The target is a nonstructural protein from a member of the Microviridae, a family of small bacteriophages, and the sequence used here may be just one domain of it.

Target sequence: MKNSEKQKSPIQNLYGIYDVKAGRYFPPFTNENHKTAVRAFRSMANSEESLIAKNPEDFRLFHFGDFDPNDGQIDALDQPFHVCDAMDFFREQNPTESTSIEHLIL

The binder is a nanobody of 118 residues, starting from this sequence: QVQLVESGGGLVQPGGSLRLSCVDSRSGPRYFASNWYRQAPGKERELVAALFISGNTKYADSVKGRFTISRDNAKNTVYLQMRDLKPEDTAVYYCNLDPIGDDDPDPWGQGTQVTVSS

Predicted complex (target, then binder):
């Protein structure tokens, strides 16, 4: 019986959050797909104690490539792929017709 | 109920072109990615093209250089321009949006059939 093939873990995706002011990325993290990575980034942007929540204009989410947890192989993209910005989590809430930056920032 | 309506499919000869449309009844930006998938009979649904809120795009290797995804924000419509169509592009094409907020996933629509045949 070929038990090892039934227990393969799904390919993960490798992400990083770029700090525009520092000119560098936070340590990378994995998620199963872009949707779960965006959700994680949104949670950080909504945590009132995080640097991202305090300065959402400075942080951008990038996809770096794939990570295979079964053998540790990383298939990196030629360049980091920009997915979204922390500011994008607040623009869907335009409660007035005015420029809404003060309405987007917590 | 979210209503994504795909259209623009049809029968076309090899080398031909089609433009698919996906109309989203919702207004304003509510997604981080707009996607086109396709599913041929007996195969799994596969991602064909994605347009991210960042402006970046991704394409399946089999369609790079032939397909172009775009969006008209005024019409709240996502397009897939397909050129140089091949028999292996025959499939039902679906659009799907990835929400930026904490919304539930969009349900799949009925799709639009593309058939490439001599």
């Amino acid at each position: 019986m070929k038990n090892s093939e039934k227990q393969k873990s799904p390919i993960q995706n490798l992400y990083g959050i770029y700090d525009v002011k520092a000119g560098r990325y936070f340590p990378p993290f994995t998620n199963e797909n872009h949707k779960t990575a965006v959700r994680a980034f949104r949670s950080m942007a909504n945590s009132e104690e995080s640097l991202i929540a305090k300065n959402p204009e400075d942080f951008r989410l990038f996809h770096f490539g794939d990570f295979d947890p079964n053998d540790g192989q990383i298939d990196a993209l030629d360049q980091p792929f920009h997915v979204c910005d922390a500011m994008d989590f607040f623009r869907e809430q335009n409660p007035t017709e005015s420029t809404s930056i003060e309405h987007l920032i917590l | 109920q979210v209503q994504l309506v795909e259209s623009g499919g049809g029968l076309v000869q090899p080398g031909g072109s089609l433009r698919l449309s996906c109309v989203d009844s919702r207004s304003g930006p509510r997604y981080f990615a707009s996607n086109w998938y396709r599913q041929a009979p007996g195969k799994e649904r596969e991602l064909v093209a994605a347009l991210f809120i960042s402006g970046n795009t991704k394409y399946a290797d089999s369609v790079k250089g032939r397909f172009t995804i775009s969006r008209d924000n005024a019409k709240n419509t996502v397009y897939l321009q397909m050129r140089d169509l091949k028999p292996e592009d025959t499939a039902v094409y679906y659009c799907n949006l990835d929400p930026i907020g904490d919304d539930d996933p969009d349900p799949w629509g009925q799709g639009t059939q593309v058939t490439v045949s001599s």

The site combines a helical face of the target (His34, Lys35, Val38, Arg42), a strand (Phe81 to Cys84) and a short helical stretch (Asp88, Phe89). At the start, the nanobody's CDR2 loop lies along the strand, while CDR1 and CDR3 meet the helices. Every structure and every outcome described here is computed, not measured.

Residues are numbered sequentially along each chain, without an antibody scheme. All mutations are in the nanobody, and each mutant is made from, and compared with, the running best, initially the starting design.

What happens with R30H in CDR1 plus F52W and N56G in CDR2?

Prediction: Affinity is much lower, and the mutant finds no reliable placement on the target. Phe52 had rested against the target's His34, Phe81 and Val83, and Asn56 had hydrogen-bonded to its His82 backbone, while Arg30 only grazed its Glu92. Tryptophan may crowd the site and glycine removes a side chain, but their effects cannot be separated.

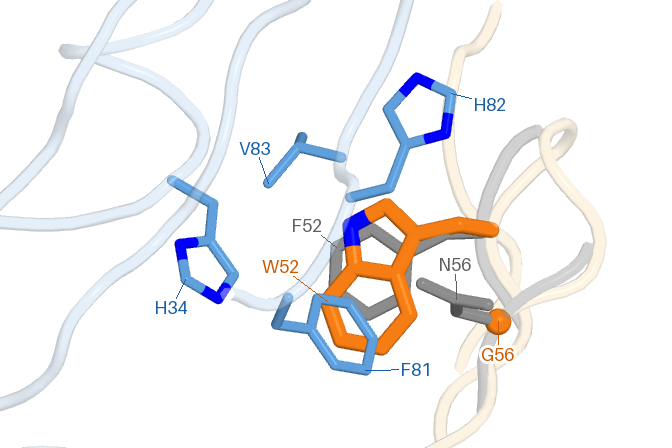
F52W and N56G on the earlier design's pose, with old side chains gray, new ones orange, and target His34, Phe81, His82 and Val83 blue. Dashes in these pictures mark polar contacts in a single prediction; the text goes by what most predictions agree on, which may be fewer bonds.

How does the combination of F32W, P99F and G101K fare?

Prediction: It is predicted to diminish binding sharply, leaving no dependable complex. The nanobody's Phe32 had nestled against target His34, Lys35 and Val38, with its Pro99 also on Lys35. Two larger rings may not fit there, and the new lysine puts positive charge where Gly101 skimmed the target's Arg42.

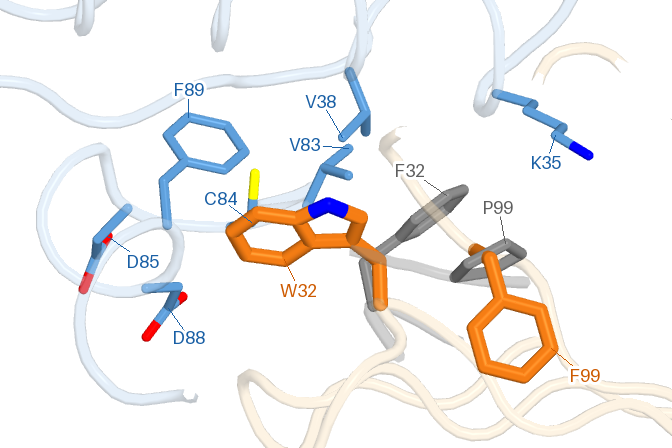
F32W and P99F on the earlier pose, with target Lys35, Val38, Val83, Asp88 and Phe89.

What does S54D do alone in CDR2?

Prediction: Predicted affinity is far lower, with no credible docking. Ser54 had lain against the target's His82 and hydrogen-bonded to its backbone. Aspartate's side chain is charged and normally cannot donate a hydrogen bond, so it probably makes a poor substitute for a hydroxyl beside this strand.

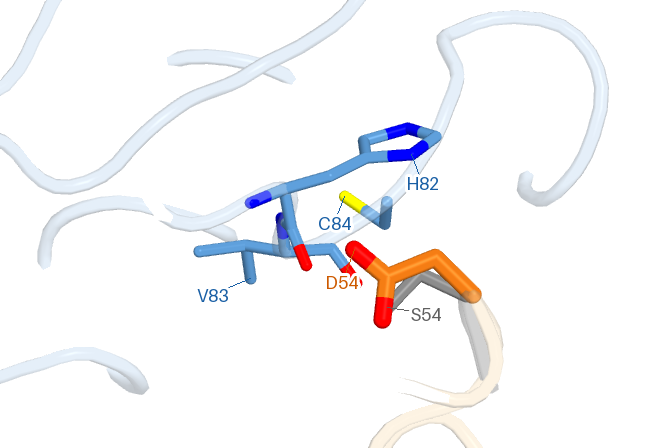
S54D on the earlier pose, with target His82, Val83 and Cys84.

What comes of P29F, I100V and G101D together?

Prediction: The mutant is expected to bind far more weakly, and its position becomes uncertain. Ile100 had leaned on target Asp88 and Phe89, which the shorter valine may struggle to reach. Pro29 and Gly101 made only glancing contacts, but replacing proline or glycine can reshape a loop, so any of the three could be responsible.

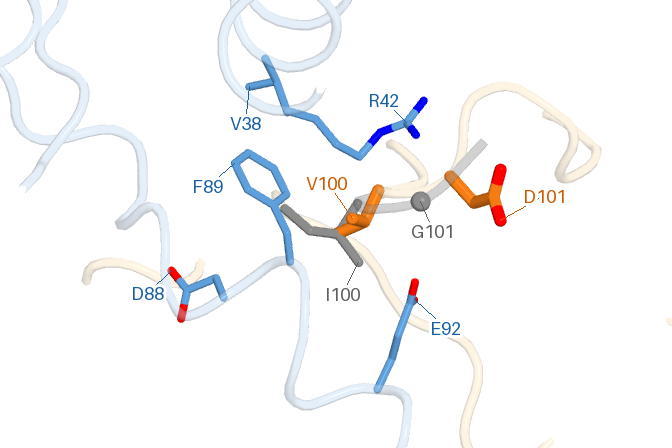
I100V and G101D on the earlier pose, with target Arg42, Asp88 and Phe89.

What is the effect of K58I in CDR2?

Prediction: It is predicted to boost binding, and the mutant becomes the running best. Lys58 had hydrogen-bonded to the target's His34 and His63 and touched its Phe81. Isoleucine keeps only the Phe81 contact. A nonpolar side chain apparently suits that aromatic ring well enough to outweigh the lost bonds, perhaps because it avoids partly burying a charge.

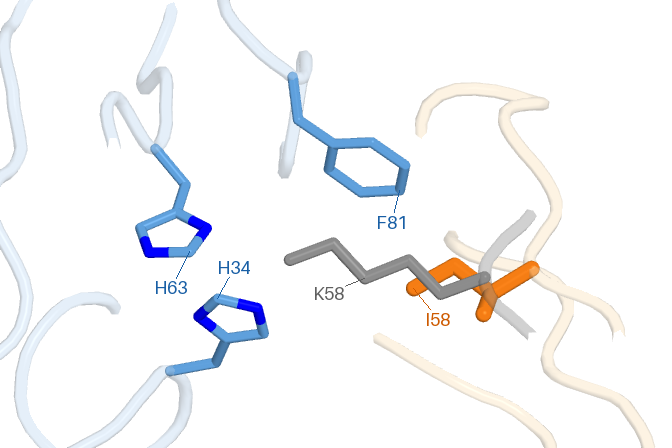
K58I with target His34, His63 and Phe81.

How do N56T, I58L and I100W work out?

Prediction: Modelled affinity drops steeply, and no trustworthy arrangement emerges. The nanobody's Asn56 and Ile58 had both touched target Phe81, and Asn56 also bonded to the strand's backbone. Both change shape here, while a bulky tryptophan replaces the isoleucine at target Asp88 and Phe89. With three contact positions altered, the cause stays open.

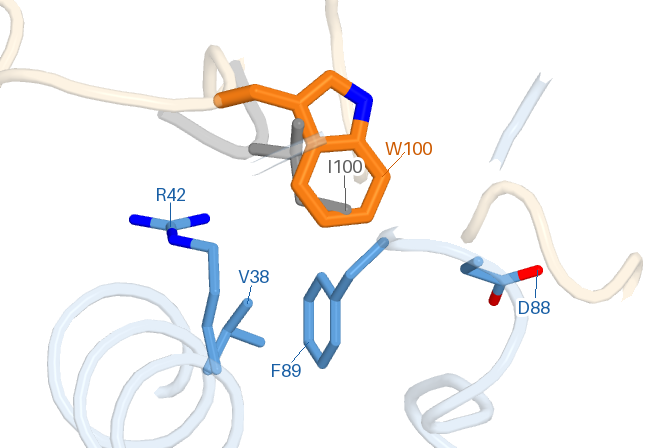
I100W with target Val38, Arg42, Asp88 and Phe89.

What about G28Y, F52S and P99N, one in each CDR?

Prediction: These are predicted to diminish binding greatly, with no convincing fit to the target. Gly28 had only brushed the target's Gln93, and Pro99 has no steady contact in the running best. The likeliest cause is F52S, since a small polar side chain cannot cover target His34, Phe81 and Val83 as a ring does.

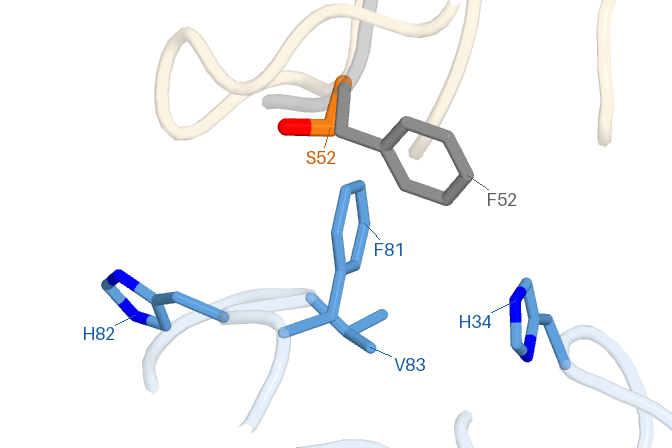
F52S on the earlier pose, with target His34, Phe81, His82 and Val83.

What happens when CDR3 receives I100S, G101R and D104P?

Prediction: Predicted affinity is much lower, and the complex cannot be placed with confidence. Serine gives up the nonpolar bulk that Ile100 set against target Asp88 and Phe89, and the new arginine may be repelled by target Arg42. Asp104 had no lasting contact, though proline could bend the loop.

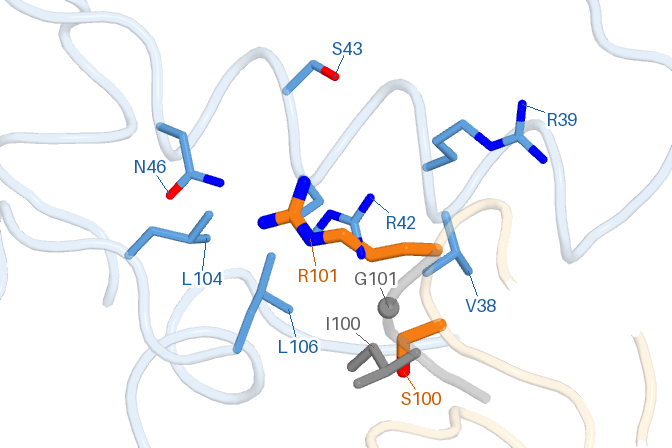
I100S and G101R on the earlier pose, with target Val38, Arg39 and Arg42.

How does a mutant carrying R30E, F32H and D103E compare?

Prediction: Its computed affinity is far lower, without a reliable binding position. In the running best, Arg30 lies against target Arg91 and Gln93, while Asp103 has no steady partner. Histidine at 32 is smaller and more polar than phenylalanine and may cover target His34, Lys35 and Val38 less well, although the charge reversal at 30 could also matter.

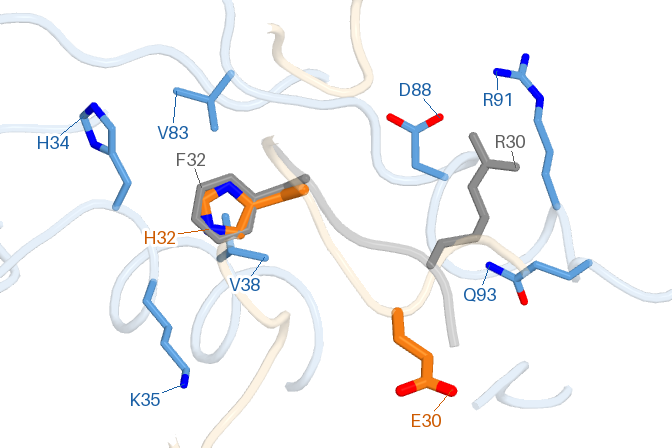
F32H and R30E on the earlier pose, with target His34, Lys35, Val38, Arg91 and Gln93.

What do P29V, P99A and I100L do together?

Prediction: Binding is predicted to fall a long way, and the mutant has no well-defined docking. The contacts offer little explanation: neither proline had much hold on the target, and leucine resembles the isoleucine that met target Asp88 and Phe89. Removing two prolines may loosen the loops in this particular sequence.

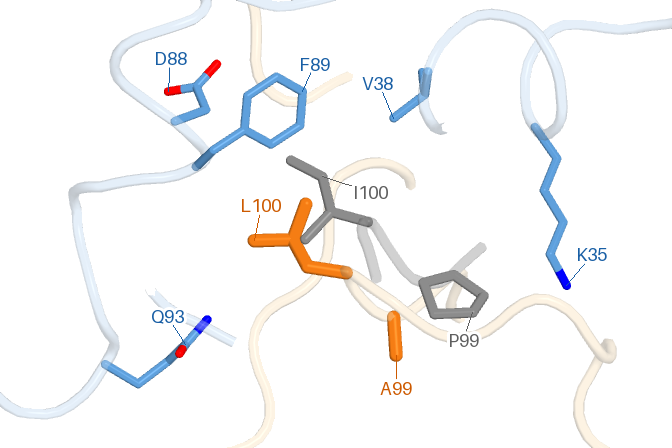
I100L and P99A on the earlier pose, with target Lys35, Asp88 and Phe89.

What does D103N do in CDR3?

Prediction: Predicted affinity is about the same, so the running best stays. Asp103 had no consistent contact, and asparagine just grazes the target's Lys35. The charge at this position seems to matter little.

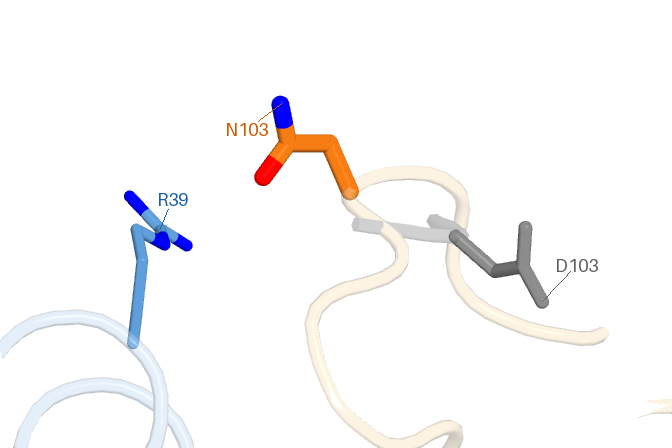
D103N with target Arg39.

What follows from S54T, I100L and G101H?

Prediction: Predicted affinity is higher, and all three mutations enter the running best. Thr54 retains the hydrogen bond to the target's His82 backbone and, with an extra methyl group, also reaches its Val83 and Cys84. Leu100 stays on target Asp88 and Phe89 and adds a bond from its own backbone to target Arg42, against which His101 now rests.

The nanobody shifts, and its Phe32 gains contact with target Val83. A closer fit plausibly explains the gain, but no single mutation can be credited. Leucine at 100 is evidently acceptable in this company.

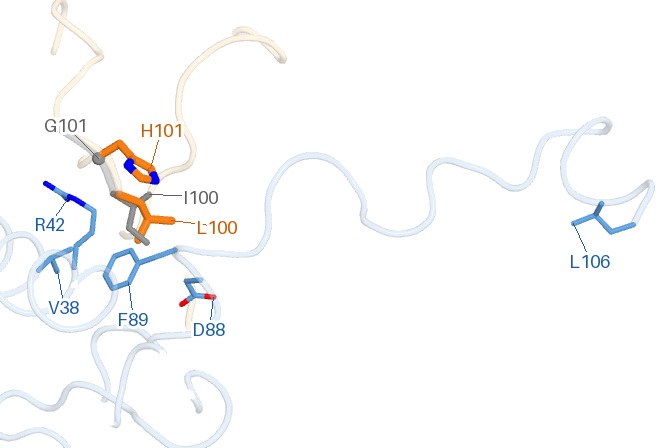
I100L and G101H with target Val38, Arg42, Asp88 and Phe89.

What is the result of F52V, T57V and D98G?

Prediction: The set is predicted to diminish binding severely, leaving the docking unresolved. Valine is nonpolar but probably too small to replace Phe52 among target His34, Phe81 and Val83. Glycine also removes the salt bridge from Asp98 to target Lys35, whereas Thr57 had only skimmed target Phe81.

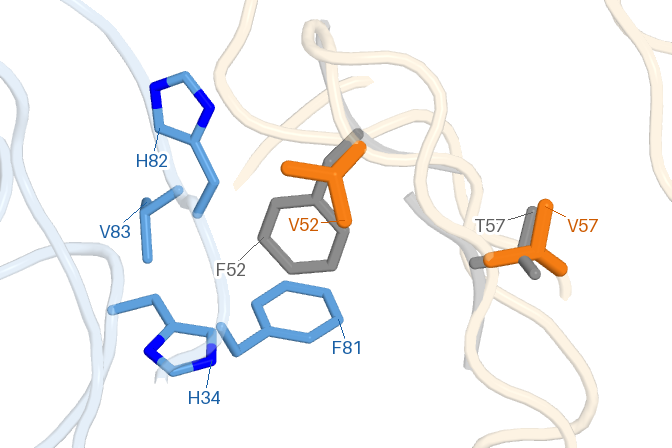
F52V and T57V on the earlier pose, with target His34, Phe81, His82 and Val83.

What does P99S do by itself?

Prediction: Modelled affinity hardly moves, and the mutation is not kept. Pro99 had touched target Lys35 lightly, and Ser99 hydrogen-bonds to it through the nanobody's backbone. However, the nanobody shifts and its Asp98 loses close contact with that lysine, so gain and loss may cancel.

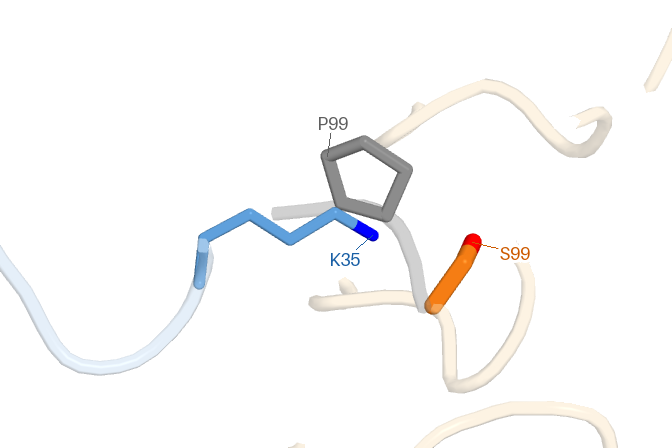
P99S with target Lys35.

And R30H by itself?

Prediction: Predicted affinity is essentially unchanged, and Arg30 stays. The arginine had grazed target Arg91 and Glu92, and histidine grazes only Glu92, while the nanobody's His101 picks up contact with target Phe89. Position 30 looks peripheral, which suggests that the first mutant's loss came from its CDR2 mutations.

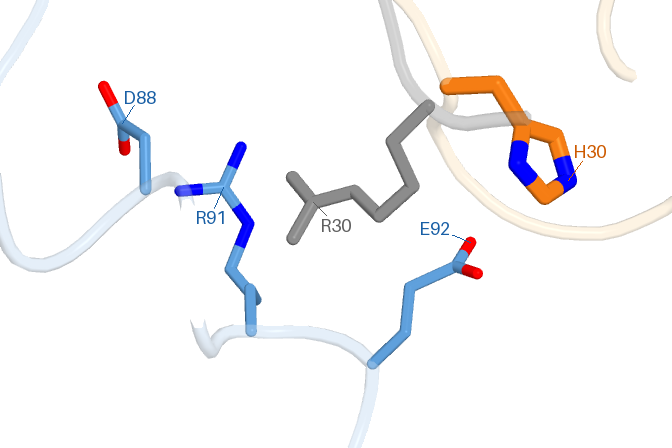
R30H with target Asp88, Arg91 and Glu92.

How does F52L fare alone?

Prediction: Expected affinity is far lower, and no believable complex forms. Leucine is hydrophobic too, but lacks the flat ring that Phe52 sets among target His34, Phe81 and Val83. This single mutation suggests that phenylalanine's particular size and shape matter, consistent with the losses in mutants carrying tryptophan, serine or valine here.

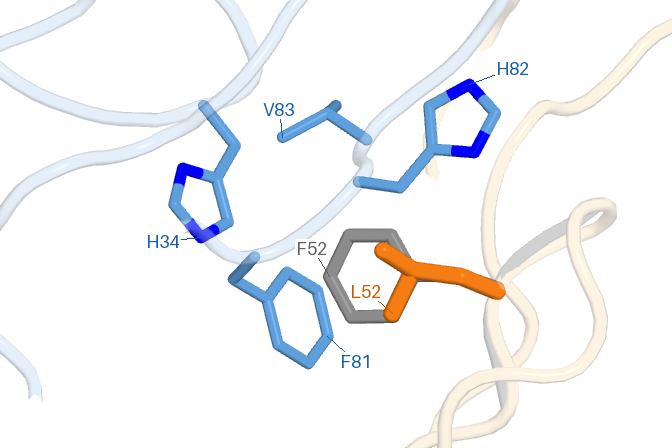
F52L on the earlier pose, with target His34, Phe81, His82 and Val83.

What is the effect of D98E in CDR3?

Prediction: It is predicted to diminish binding, so it is dropped. Asp98 had lain against target Lys35 and formed a salt bridge with it. Glutamate only brushes that lysine, although the nanobody's His101 gains contact with target Phe89. The longer side chain may bring its charge to an unhelpful spot without making the pairing.

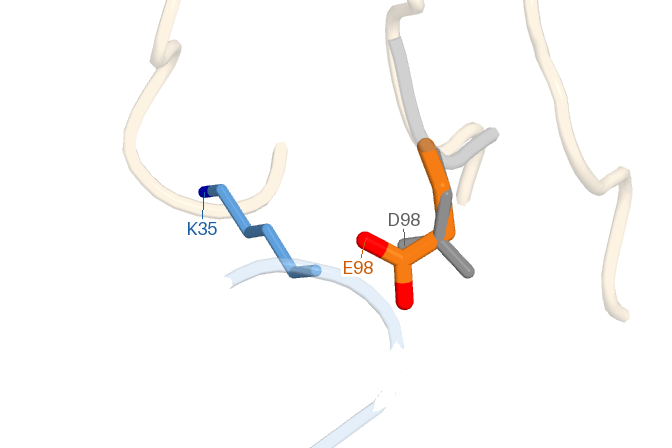
D98E with target Lys35.

What happens with D98L, P99S and H101S, all in CDR3?

Prediction: Together they are predicted to boost binding, giving a new running best. Leu98 gives up the salt bridge to target Lys35 and has no steady contact, while Ser99 bonds to that lysine through its backbone. Ser101 trades histidine's contact with target Arg42 for light touches on the target's Lys35, Arg42 and Gln93.

These contacts do not readily explain the gain, and P99S alone was neutral. In this design the nanobody's Asp106 pairs with target Lys35, which may be why Asp98 can be spared.

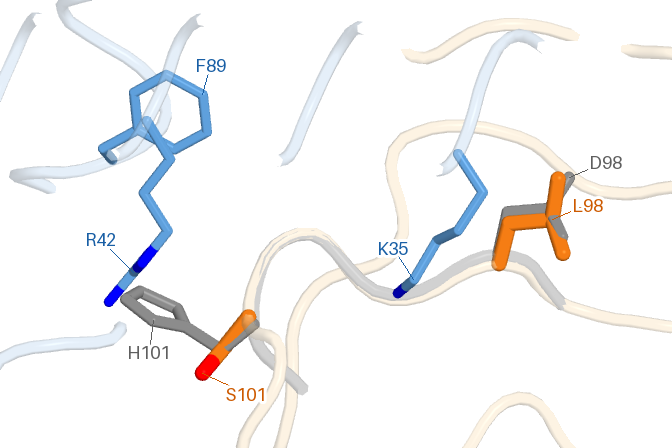
H101S and D98L with target Lys35, Arg42 and Phe89.

How do P29V, S34K and S99A compare?

Prediction: Computed affinity is about level, and the running best stands. Nanobody positions 29 and 34 have no steady contact before or after. Ala99 keeps the backbone bond to target Lys35, so serine's hydroxyl seems unnecessary. The nanobody shifts, bringing its Arg30 against target Arg91. Val29, Ala99 and Leu100 coexist here despite their earlier predicted loss, showing how much the surrounding sequence can matter.

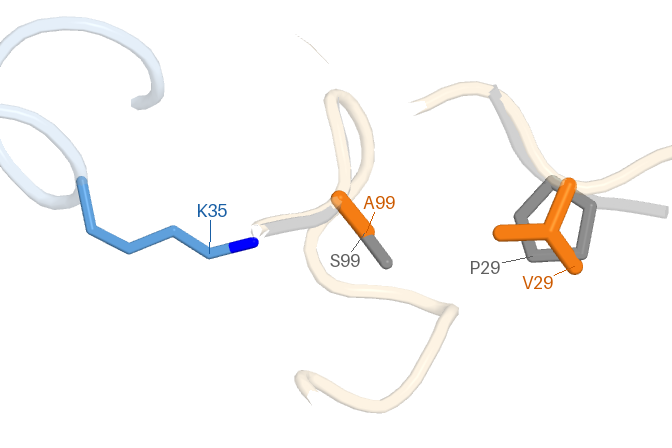
S99A and P29V, with the old binder laid onto the new pose, and target Lys35.

The best design overall is the one reached with D98L, P99S and H101S. Relative to the start it carries S54T, K58I, D98L, P99S, I100L and G101S. Its predicted affinity is far higher, and its interface is modelled with confidence.

Final sequence: QVQLVESGGGLVQPGGSLRLSCVDSRSGPRYFASNWYRQAPGKERELVAALFITGNTIYADSVKGRFTISRDNAKNTVYLQMRDLKPEDTAVYYCNLLSLSDDDPDPWGQGTQVTVSS

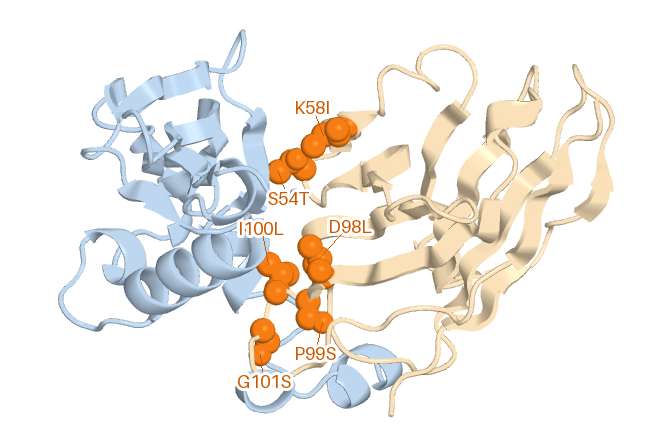
The whole final complex, with the target pale blue, the nanobody pale orange and side chains that differ from the start as orange spheres.

What does this target want from a binder?

The predictions favor an aromatic core: nanobody Phe52 against target His34, Phe81 and Val83, and nanobody Phe32 against target His34, Lys35, Val38 and Val83. The evidence is firmest at 52, since 32 was only changed alongside other positions. Along the target's strand, they favor a small hydroxyl side chain at 54 and asparagine at 56, both bonding to the His82 backbone, with Ile53 on target Cys84 and Asp88 and a nonpolar isoleucine at 58 on target Phe81.

In CDR3, the predictions favor a medium-sized aliphatic side chain such as leucine at 100, facing target Asp88 and Phe89. The best design meets the target's positive charges with Asp102 at Arg39, and with Asp106 and the backbone of residue 99 at Lys35, though neither aspartate was mutated. Nanobody positions 29, 30, 34 and 103 appear more forgiving.

The predictions argue against replacing Phe52, even with leucine, and against aspartate at 54 or glutamate at 98. More tentatively, because these came only in combinations, they argue against replacing Phe32, placing much smaller or larger side chains at 100, or putting charged residues at 101.